# Side-chain changes in an antibody Fv against a bacterial STAS/SEC14 domain-containing protein

The site on this bacterial STAS/SEC14 domain-containing protein places exposed aromatic and aliphatic side chains beside charged and polar loop residues. A binder has to cover the nonpolar surface while offering partners to the polar groups it takes out of water.

Target sequence: MLTVKRIGENRLDIALQGKLDAMQMRTALDELVMQSAGIEHGLMLYDIVSFHLPSLSAIGVELSRLPAMLKLVKQFDRVAVLTDKQWIKTVSELEGALFPGLTIKAFERHQQDQAEAWLVG

Starting Fv: VH: EVQLVESGGGLVQPGRSLRLSCTASGFTFIESFMSWVRQAPGKGLEWVAEILNLFFGLHTEYAESVKGRFTISRDDSKSIVYLQMNSLRTEDTALYYCTRVNIYGDEDRNYPSDAMDVWGKGTTVTVSS VL: DIQMTQSPSSVSASVGDRVTITCRASQSINKYLNWYQQKPGKAPKLLIYAASSLQSGVPSRFSGSGSGTDFTLTISSLQPEDFASYFCQQDLGQPFTFGGGTKVEME

Co-folded model of the target and the binder:
């Protein structure tokens, strides 16, 4: 399950728990678009609480929405990712390097205060 | 049934090269992470290398003891993972296992595990003069 | 790299005994720990992930506990098929390191 909460005018908090099937991915991406409405120079806190490898059907939904997601990414300046897993930190920061104007930085899950300070600083 | 079958092991001289193959069947290979683990005769287990799936950019990681000499790769169209082993040393002598890495986690655990839930029988590599 | 230290290196036990194996990490790994069983001449088999979660098909006599640096695998009542080597492995980060193993053998 992926939850999206808007915090004030330009921040989203997202938490990922468990496996996303195609329907759950569709619902989550639609909610993300809705909650991002009007955001410019956005900040995101992304908490990866638990993780499962996505199915091919869930990946297919994500790819079908790629143009909308690329547009949405341009609305954000910084994403802080909370995860303890080394490979997730590595791939998240590499992904951020692909998008001009976006910085993705990973923090351990116990470092939320440091992540929040980085987002606003 | 879920299976991993390794091949390509053998006897080689130090400094030579060998390529191991692992053929996967019975599961959706393209979704999985894959790894190699080795076990020297009479010794414990040593993780060697891992390759993520295409969705995560086929990112690879290596044990320090093999970095620069070994290359893990995968062919998703054939469901095969490879280990190219160059500049072999006598300390590379081991039984090499191919493994499927799955990510386990649920709402109650909060600790996603990279667990090697399927192992092949292994293929033996002997590096000797 | 995170070092994993297992003890004891071997234990002699009889069918019906309670067997306890410990694993210590050189730094905190929270619950990012797996346990594997390896019977002679066979490939390892996953028993426990996330320190305490039992893999599907593993008998309930196996249990795992611990967090941080100290972890325990317990076999509540040893069966003949449980004579094997047992390995812990951390999966917090690559390189994924294994403990040295514990051989459980017939007394």
């Amino acid at each position: 399950m992926l939850t999206v909460k808007r915090i004030g005018e330009n921040r989203l908090d997202i938490a990922l728990q468990g496996k996303l099937d195609a329907m759950q991915m569709r619902t989550a991406l639609d909610e993300l678009v809705m909650q991002s409405a009007g955001i410019e120079h956005g900040l995101m806190l992304y908490d990866i609480v638990s993780f499962h490898l996505p199915s091919l059907s869930a990946i297919g939904v994500e790819l079908s929405r790629l143009p909308a997601m690329l547009k949405l990414v341009k609305q954000f300046d910084r994403v802080a990712v909370l995860t303890d897993k080394q490979w997730i930190k590595t791939v998240s920061e590499l992904e951020g390097a692909l998008f001009p104007g976006l910085t993705i930085k990973a923090f351990e899950r116990h470092q939320q205060d440091q992540a929040e300070a980085w987002l606003v600083g | 049934e879920v299976q991993l079958v390794e091949s390509g092991g053998g006897l080689v001289q130090p400094g030579r090269s060998l390529r191991l193959s692992c053929t996967a069947s019975g599961f959706t290979f393209i979704e999985s992470f894959m790894s190699w683990v080795r076990q020297a005769p009479g010794k414990g287990l040593e993780w060697v290398a891992e390759i993520l799936n295409l969705f995560f950019g086929l990112h690879t990681e290596y044990a320090e003891s093999v970095k620069g000499r070994f290359t893990i790769s995968r062919d998703d169209s054939k469901s095969i993972v490879y280990l190219q082993m160059n500049s072999l040393r006598t300390e590379d002598t081991a039984l090499y296992y191919c493994t499927r890495v799955n990510i386990y986690g649920d709402e109650d655990r909060n600790y996603p595990s990279d667990a090697m839930d399927v192992w092949g029988k292994g293929t033996t590599v002997t590096v000797s003069s | 790299d995170i070092q994993m230290t297992q003890s004891p290196s071997s234990v002699s036990a009889s069918v019906g005994d309670r067997v306890t194996i410990t694993c210590r990490a050189s730094q905190s790994i929270n619950k990012y720990l797996n346990w594997y069983q390896q019977k002679p001449g066979k490939a390892p088999k996953l028993l426990i992930y996330a320190a305490s979660s039992l893999q599907s098909g593993v008998p309930s006599r196996f249990s795992g506990s611990g967090s941080g640096t100290d972890f325990t695998l317990t076999i509540s009542s040893l069966q003949p098929e449980d004579f094997a080597s047992y390995f812990c492995q951390q999966d917090l980060g690559q390189p994924f390191t294994f403990g040295g193993g514990t051989k459980v053998e017939m007394e």

All structures and binding outcomes here come from calculations on predicted complexes, not from measurement. Binder residues are marked HC (heavy chain) or LC (light chain), and unmarked residues belong to the target. Numbering is sequential along each chain. Each variant is built on, and compared with, the best design so far, called the template.

## HC Ile30Gly + HC Phe33Tyr

In CDR-H1, HC Ile30 rests against Leu56, and HC Phe33 against Leu53 and Trp87. Predicted binding is much weaker with both replaced, and no reliable pose emerges. Lost nonpolar surface or a poorly accommodated hydroxyl could be responsible, but the effects cannot be separated.

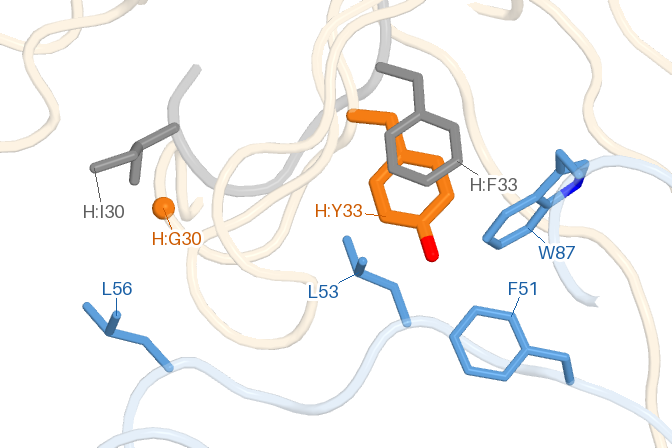
HC Ile30Gly + HC Phe33Tyr, with old side chains in gray, new ones in orange, and target Phe51, Leu53, Leu56 and Trp87 in blue. Dashes in these pictures mark polar contacts in a single prediction; the description keeps to bonds found in a majority of the models.

## HC Phe33Asn + LC Asn30Lys

This variant removes the HC Phe33 ring from Leu53 and Trp87 and replaces LC Asn30, which grazes Asp84 from CDR-L1. Predicted affinity falls. LC Lys30 forms a salt bridge with Asp84, but HC Asn33 holds no consistent contact. The lost aromatic packing probably outweighs the new charge pair.

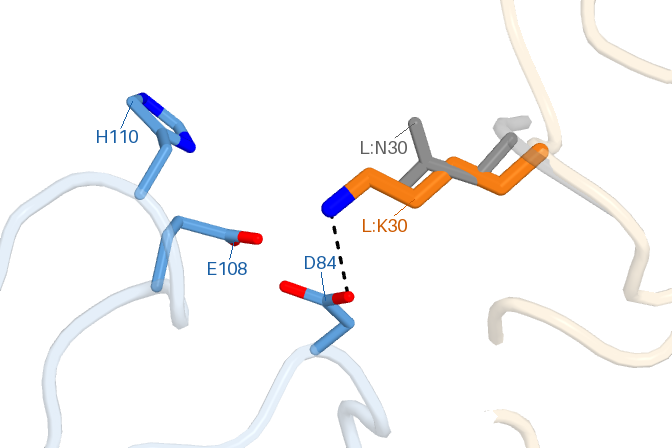
LC Asn30Lys with target Asp84, Glu108 and His110.

## LC Gln94His

LC Gln94, in CDR-L3, makes only marginal contact with Gln86 and Trp87. Histidine leaves predicted binding essentially unchanged and is not kept. Its ring lies against Trp87, a contact that apparently adds little.

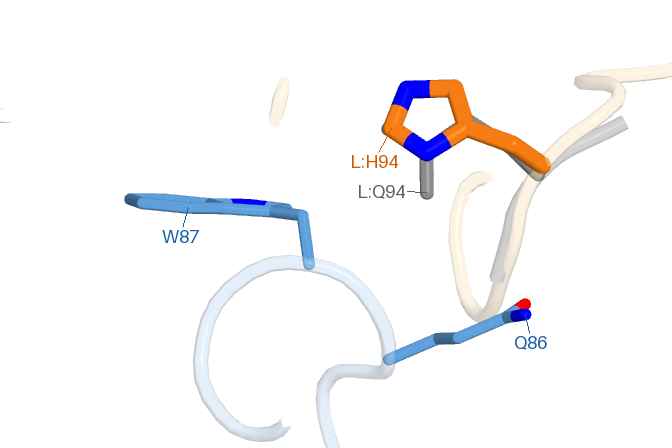
LC Gln94His beside target Gln86 and Trp87.

## HC Ile103Leu

HC Ile103, in CDR-H3, fits against the loop residues Phe51, His52 and Leu53. Its isomer is disfavored by the calculation. Leucine retains Phe51 and Leu53 but loses His52, and the backbone hydrogen bond between HC Pro112 and Lys85 disappears. Shape seems to matter here as well as hydrophobicity.

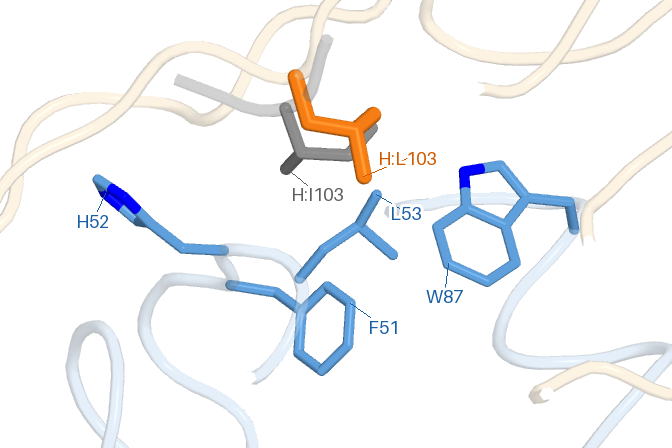
HC Ile103Leu with target Phe51, His52, Leu53 and Trp87.

## HC Glu107Asp

This change shortens a CDR-H3 side chain that only brushes Gln17 and Ser50, while keeping its charge. It is predicted to weaken binding sharply, and the pose becomes uncertain. The sparse original contacts do not explain so large an effect.

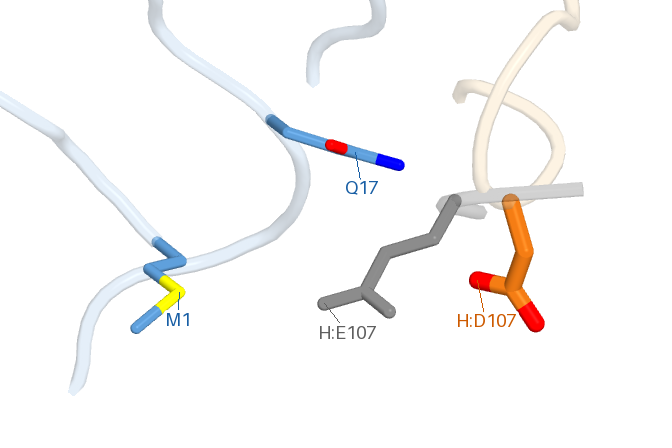
HC Glu107Asp with target Met1 and Gln17.

## HC Ile103Thr + LC Gln94Gly

Threonine replaces the isoleucine lying on Phe51, His52 and Leu53, and glycine removes the side chain bordering Gln86 and Trp87. The pair is expected to hurt binding. No dependable pose results. Threonine keeps the branching of isoleucine but offers less nonpolar surface, a plausible cause, although the glycine may contribute.

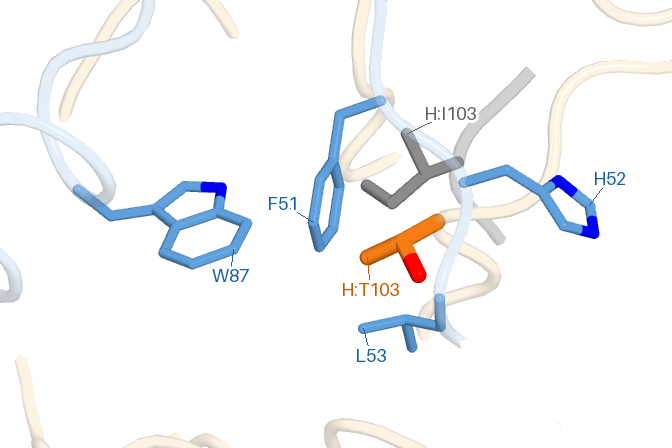
HC Ile103Thr with target Phe51, His52, Leu53 and Trp87.

## HC Ile103Ser

Here only HC Ile103 changes, placing a small polar residue opposite Phe51, His52 and Leu53. Predicted affinity falls steeply, and the Fv cannot be placed with confidence. Together with the leucine and threonine variants, this suggests that the loop needs both the bulk and the shape of isoleucine.

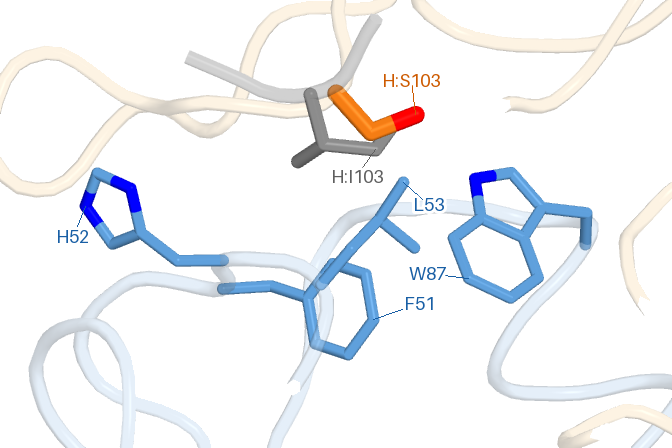
HC Ile103Ser with target Phe51, His52, Leu53 and Trp87.

## HC Tyr111His

HC Tyr111 sits in CDR-H3 without any persistent target contact. Histidine is favored by the calculation, and this variant replaces the starting Fv as the template. HC His111 just reaches Val49, too little to explain the gain. An indirect effect on loop conformation is possible.

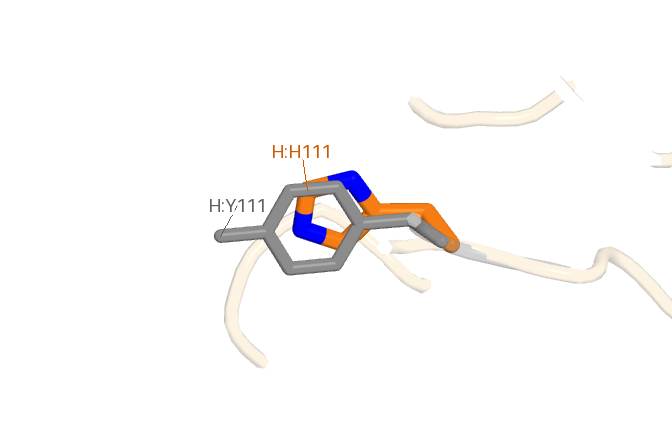
HC Tyr111His, with no target residue near enough to be drawn.

## LC Asp91Leu

From CDR-L3, LC Asp91 holds Lys85 through a salt bridge and a backbone hydrogen bond. With leucine, predicted binding is far weaker and the complex is poorly defined. Leucine is similar in shape but uncharged, so it probably deprives a partly buried lysine of a partner.

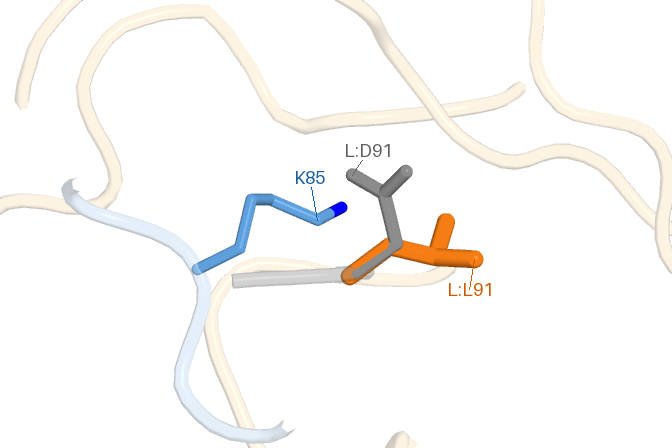
LC Asp91Leu near target Lys85, with the variant laid onto the earlier design's pose.

## HC Pro112Tyr

HC Pro112, in CDR-H3, contacts Phe51 and Lys85 and makes a backbone hydrogen bond to the latter. Predicted affinity rises substantially with tyrosine, which joins HC His111 in the template.

HC Tyr112 gives up that hydrogen bond but covers Ser50 as well as Phe51 and Lys85. Elsewhere, HC Phe56 reaches Val91, HC Asn110 hydrogen-bonds to Gln17, and LC Gln94 gains a backbone hydrogen bond to Gln86. The larger ring likely fills space that proline leaves open and helps the surrounding loops settle.

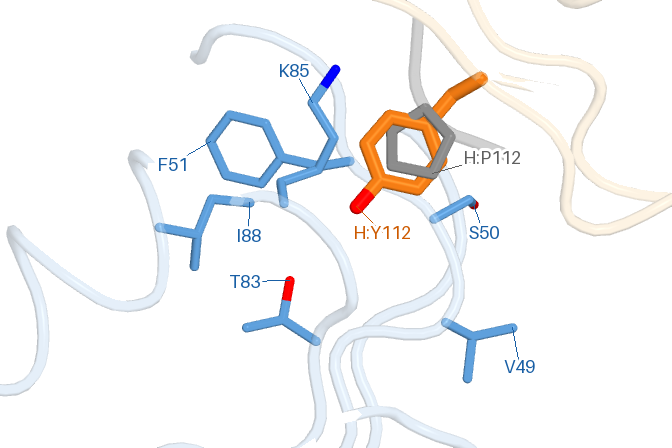
HC Pro112Tyr among target Val49, Ser50, Phe51, Thr83, Lys85 and Ile88.

## LC Gln94Lys

In the current template, LC Gln94 makes a backbone hydrogen bond to Gln86. Lysine is predicted to weaken binding. That bond persists and HC Thr28 gains contact with Leu56, so the contacts offer no clear reason for the decline.

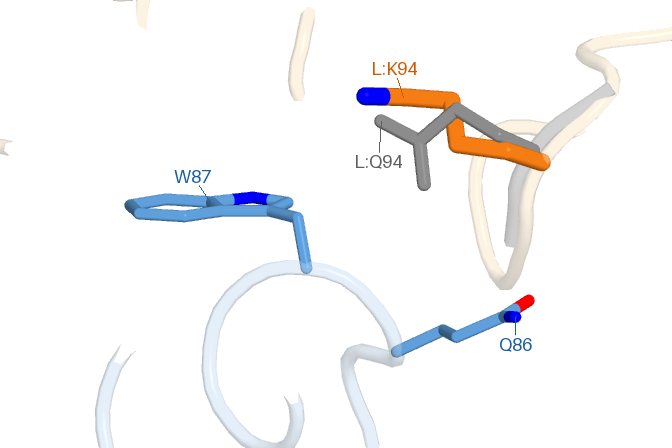
LC Gln94Lys beside target Gln86 and Trp87.

## HC Phe33Trp + LC Asp91Tyr

Larger aromatics replace HC Phe33, which meets Leu53 and Trp87, and LC Asp91, which pairs with Lys85. The variant is strongly disfavored by the calculation and gives no trustworthy pose. Losing the salt bridge may be enough, as LC Asp91Leu suggests, so the effect of tryptophan remains unresolved.

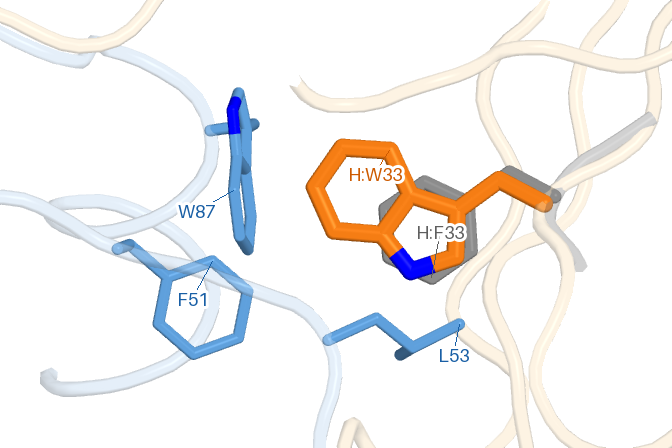
HC Phe33Trp with target Phe51, Leu53 and Trp87.

## HC Glu31Trp + LC Tyr32Glu

HC Glu31 in CDR-H1 lies along Ser55 and Leu56 and hydrogen-bonds to the Leu56 backbone. LC Tyr32 in CDR-L1 covers Asp84 and Lys85 and hydrogen-bonds to Asp84. Replacing both is expected to hurt binding severely, and the pose is left in doubt. Either change could be responsible: tryptophan removes a hydrogen-bond acceptor, while glutamate brings like charge toward Asp84.

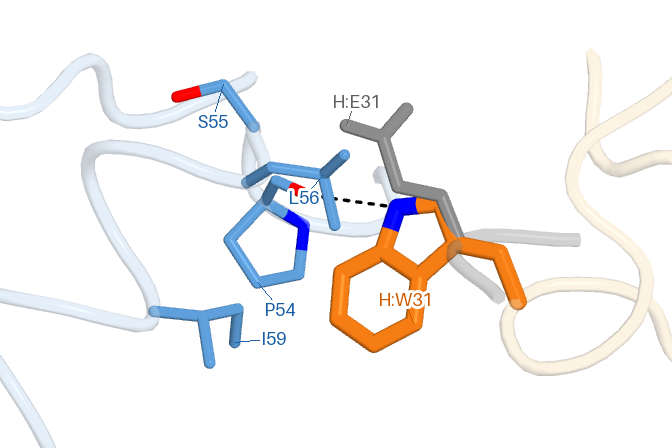
HC Glu31Trp with target Pro54, Ser55, Leu56 and Ile59.

## HC Arg109Glu + HC Asn110Asp

Within CDR-H3, HC Arg109 has no stable target contact, while HC Asn110 hydrogen-bonds to Gln17. Predicted binding is stronger with the acidic pair, and both changes enter the template.

HC Glu109 lies against Gln17, Gly18 and His52, hydrogen-bonds to Ser50 and His52, and makes a backbone hydrogen bond to Gln17. HC Asp110 keeps the bond to Gln17, and HC Asp108 adds a backbone bond there, although HC Ile103 loses a contact with Trp87. The network around the glutamate is the likely source of the gain, but neither change is tested alone.

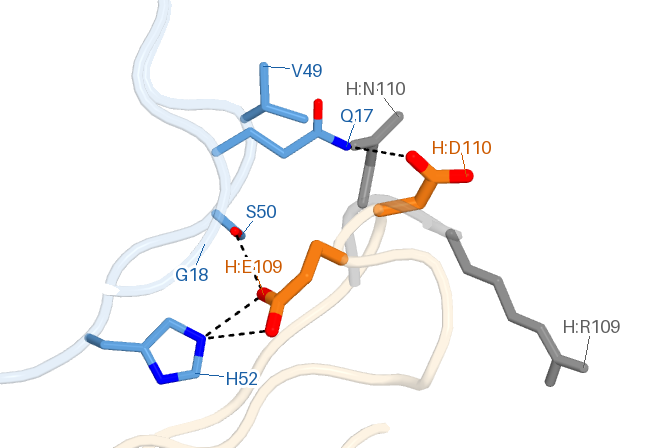
HC Arg109Glu + HC Asn110Asp near target Gln17, Gly18, Ser50 and His52, with the old binder laid onto the new pose.

## HC Ile103Ser in the updated template

HC Ile103 now makes a backbone hydrogen bond to His52 in addition to its packing against Phe51, His52 and Leu53. Serine again makes predicted binding much weaker. It contacts only His52, and HC Glu109 loses both its hydrogen bond to Ser50 and its packing against His52. The isoleucine thus appears to support the neighboring polar network too.

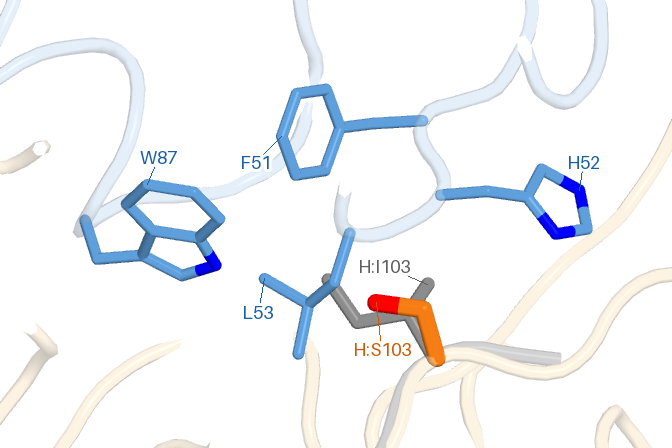
HC Ile103Ser with target Phe51, His52, Leu53 and Trp87.

## HC Leu52Asp + HC Tyr104Ser

HC Leu52 in CDR-H2 leans on Trp87, and HC Tyr104 in CDR-H3 skims His52. Predicted affinity falls markedly, with no well-defined complex. Burying a carboxylate against Trp87 is probably costly, though removing the tyrosine could also disturb CDR-H3.

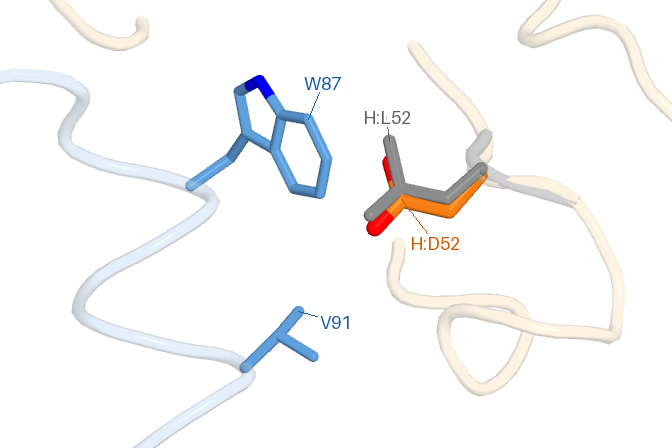
HC Leu52Asp near target Trp87 and Val91, with the variant laid onto the earlier design's pose.

## LC Gly93His + LC Gln94Asn

Both CDR-L3 residues touch Gln86 lightly, and LC Gln94 also grazes Trp87. The calculation is roughly indifferent to the pair, so the template stands. LC His93 settles against Gln86, while LC Asn94 keeps only faint contact with Trp87. Extra packing at this edge again seems to add little.

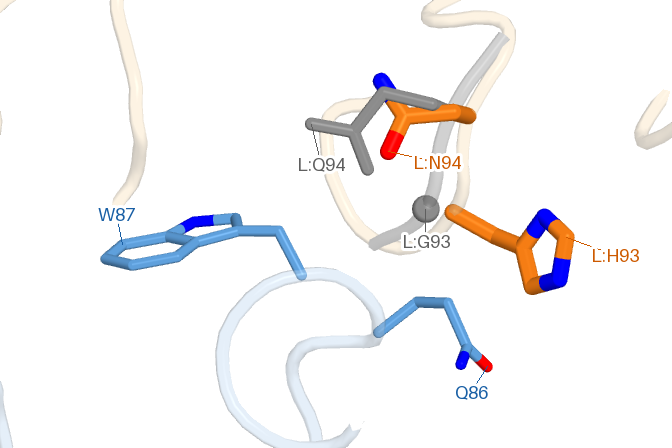
LC Gly93His + LC Gln94Asn beside target Gln86 and Trp87.

## The retained changes together

The best design carries HC Arg109Glu + HC Asn110Asp + HC Tyr111His + HC Pro112Tyr, all in CDR-H3. Its predicted binding is much stronger than that of the starting Fv, and its interface is modelled with confidence.

Final Fv: VH: EVQLVESGGGLVQPGRSLRLSCTASGFTFIESFMSWVRQAPGKGLEWVAEILNLFFGLHTEYAESVKGRFTISRDDSKSIVYLQMNSLRTEDTALYYCTRVNIYGDEDEDHYSDAMDVWGKGTTVTVSS VL: DIQMTQSPSSVSASVGDRVTITCRASQSINKYLNWYQQKPGKAPKLLIYAASSLQSGVPSRFSGSGSGTDFTLTISSLQPEDFASYFCQQDLGQPFTFGGGTKVEME

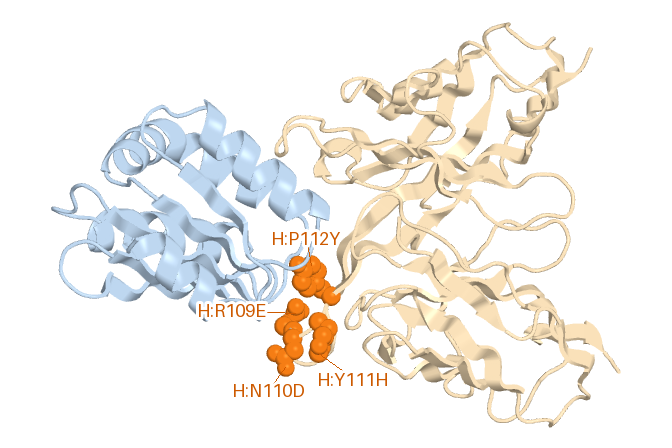
The final complex, with the target in pale blue, the binder in pale orange, and side chains that differ from the start as orange spheres.

## What the target wants from a binder

The predictions favor a closely fitted nonpolar center: isoleucine at HC 103 against Phe51, His52 and Leu53, and tyrosine at HC 112 across Ser50, Phe51 and Lys85. HC Phe33, HC Leu52 and HC Phe56 surround Trp87, although the first two are changed only in pairs and the third is untested.

Around this center, they favor matched polar groups. LC Asp91 and HC Asp114 pair with Lys85, LC Tyr32 hydrogen-bonds to Asp84, and HC Glu31 meets the Leu56 backbone. Acidic residues at HC 109 and HC 110 together engage Gln17, Ser50 and His52. Histidine is preferred to tyrosine at HC 111, and glutamate to aspartate at HC 107, for reasons the contacts do not reveal.

The calculations argue against shrinking or reshaping HC Ile103, removing the charge of LC Asp91, placing lysine at LC 94 and, less directly, swapping the nonpolar residues around Trp87 for polar ones.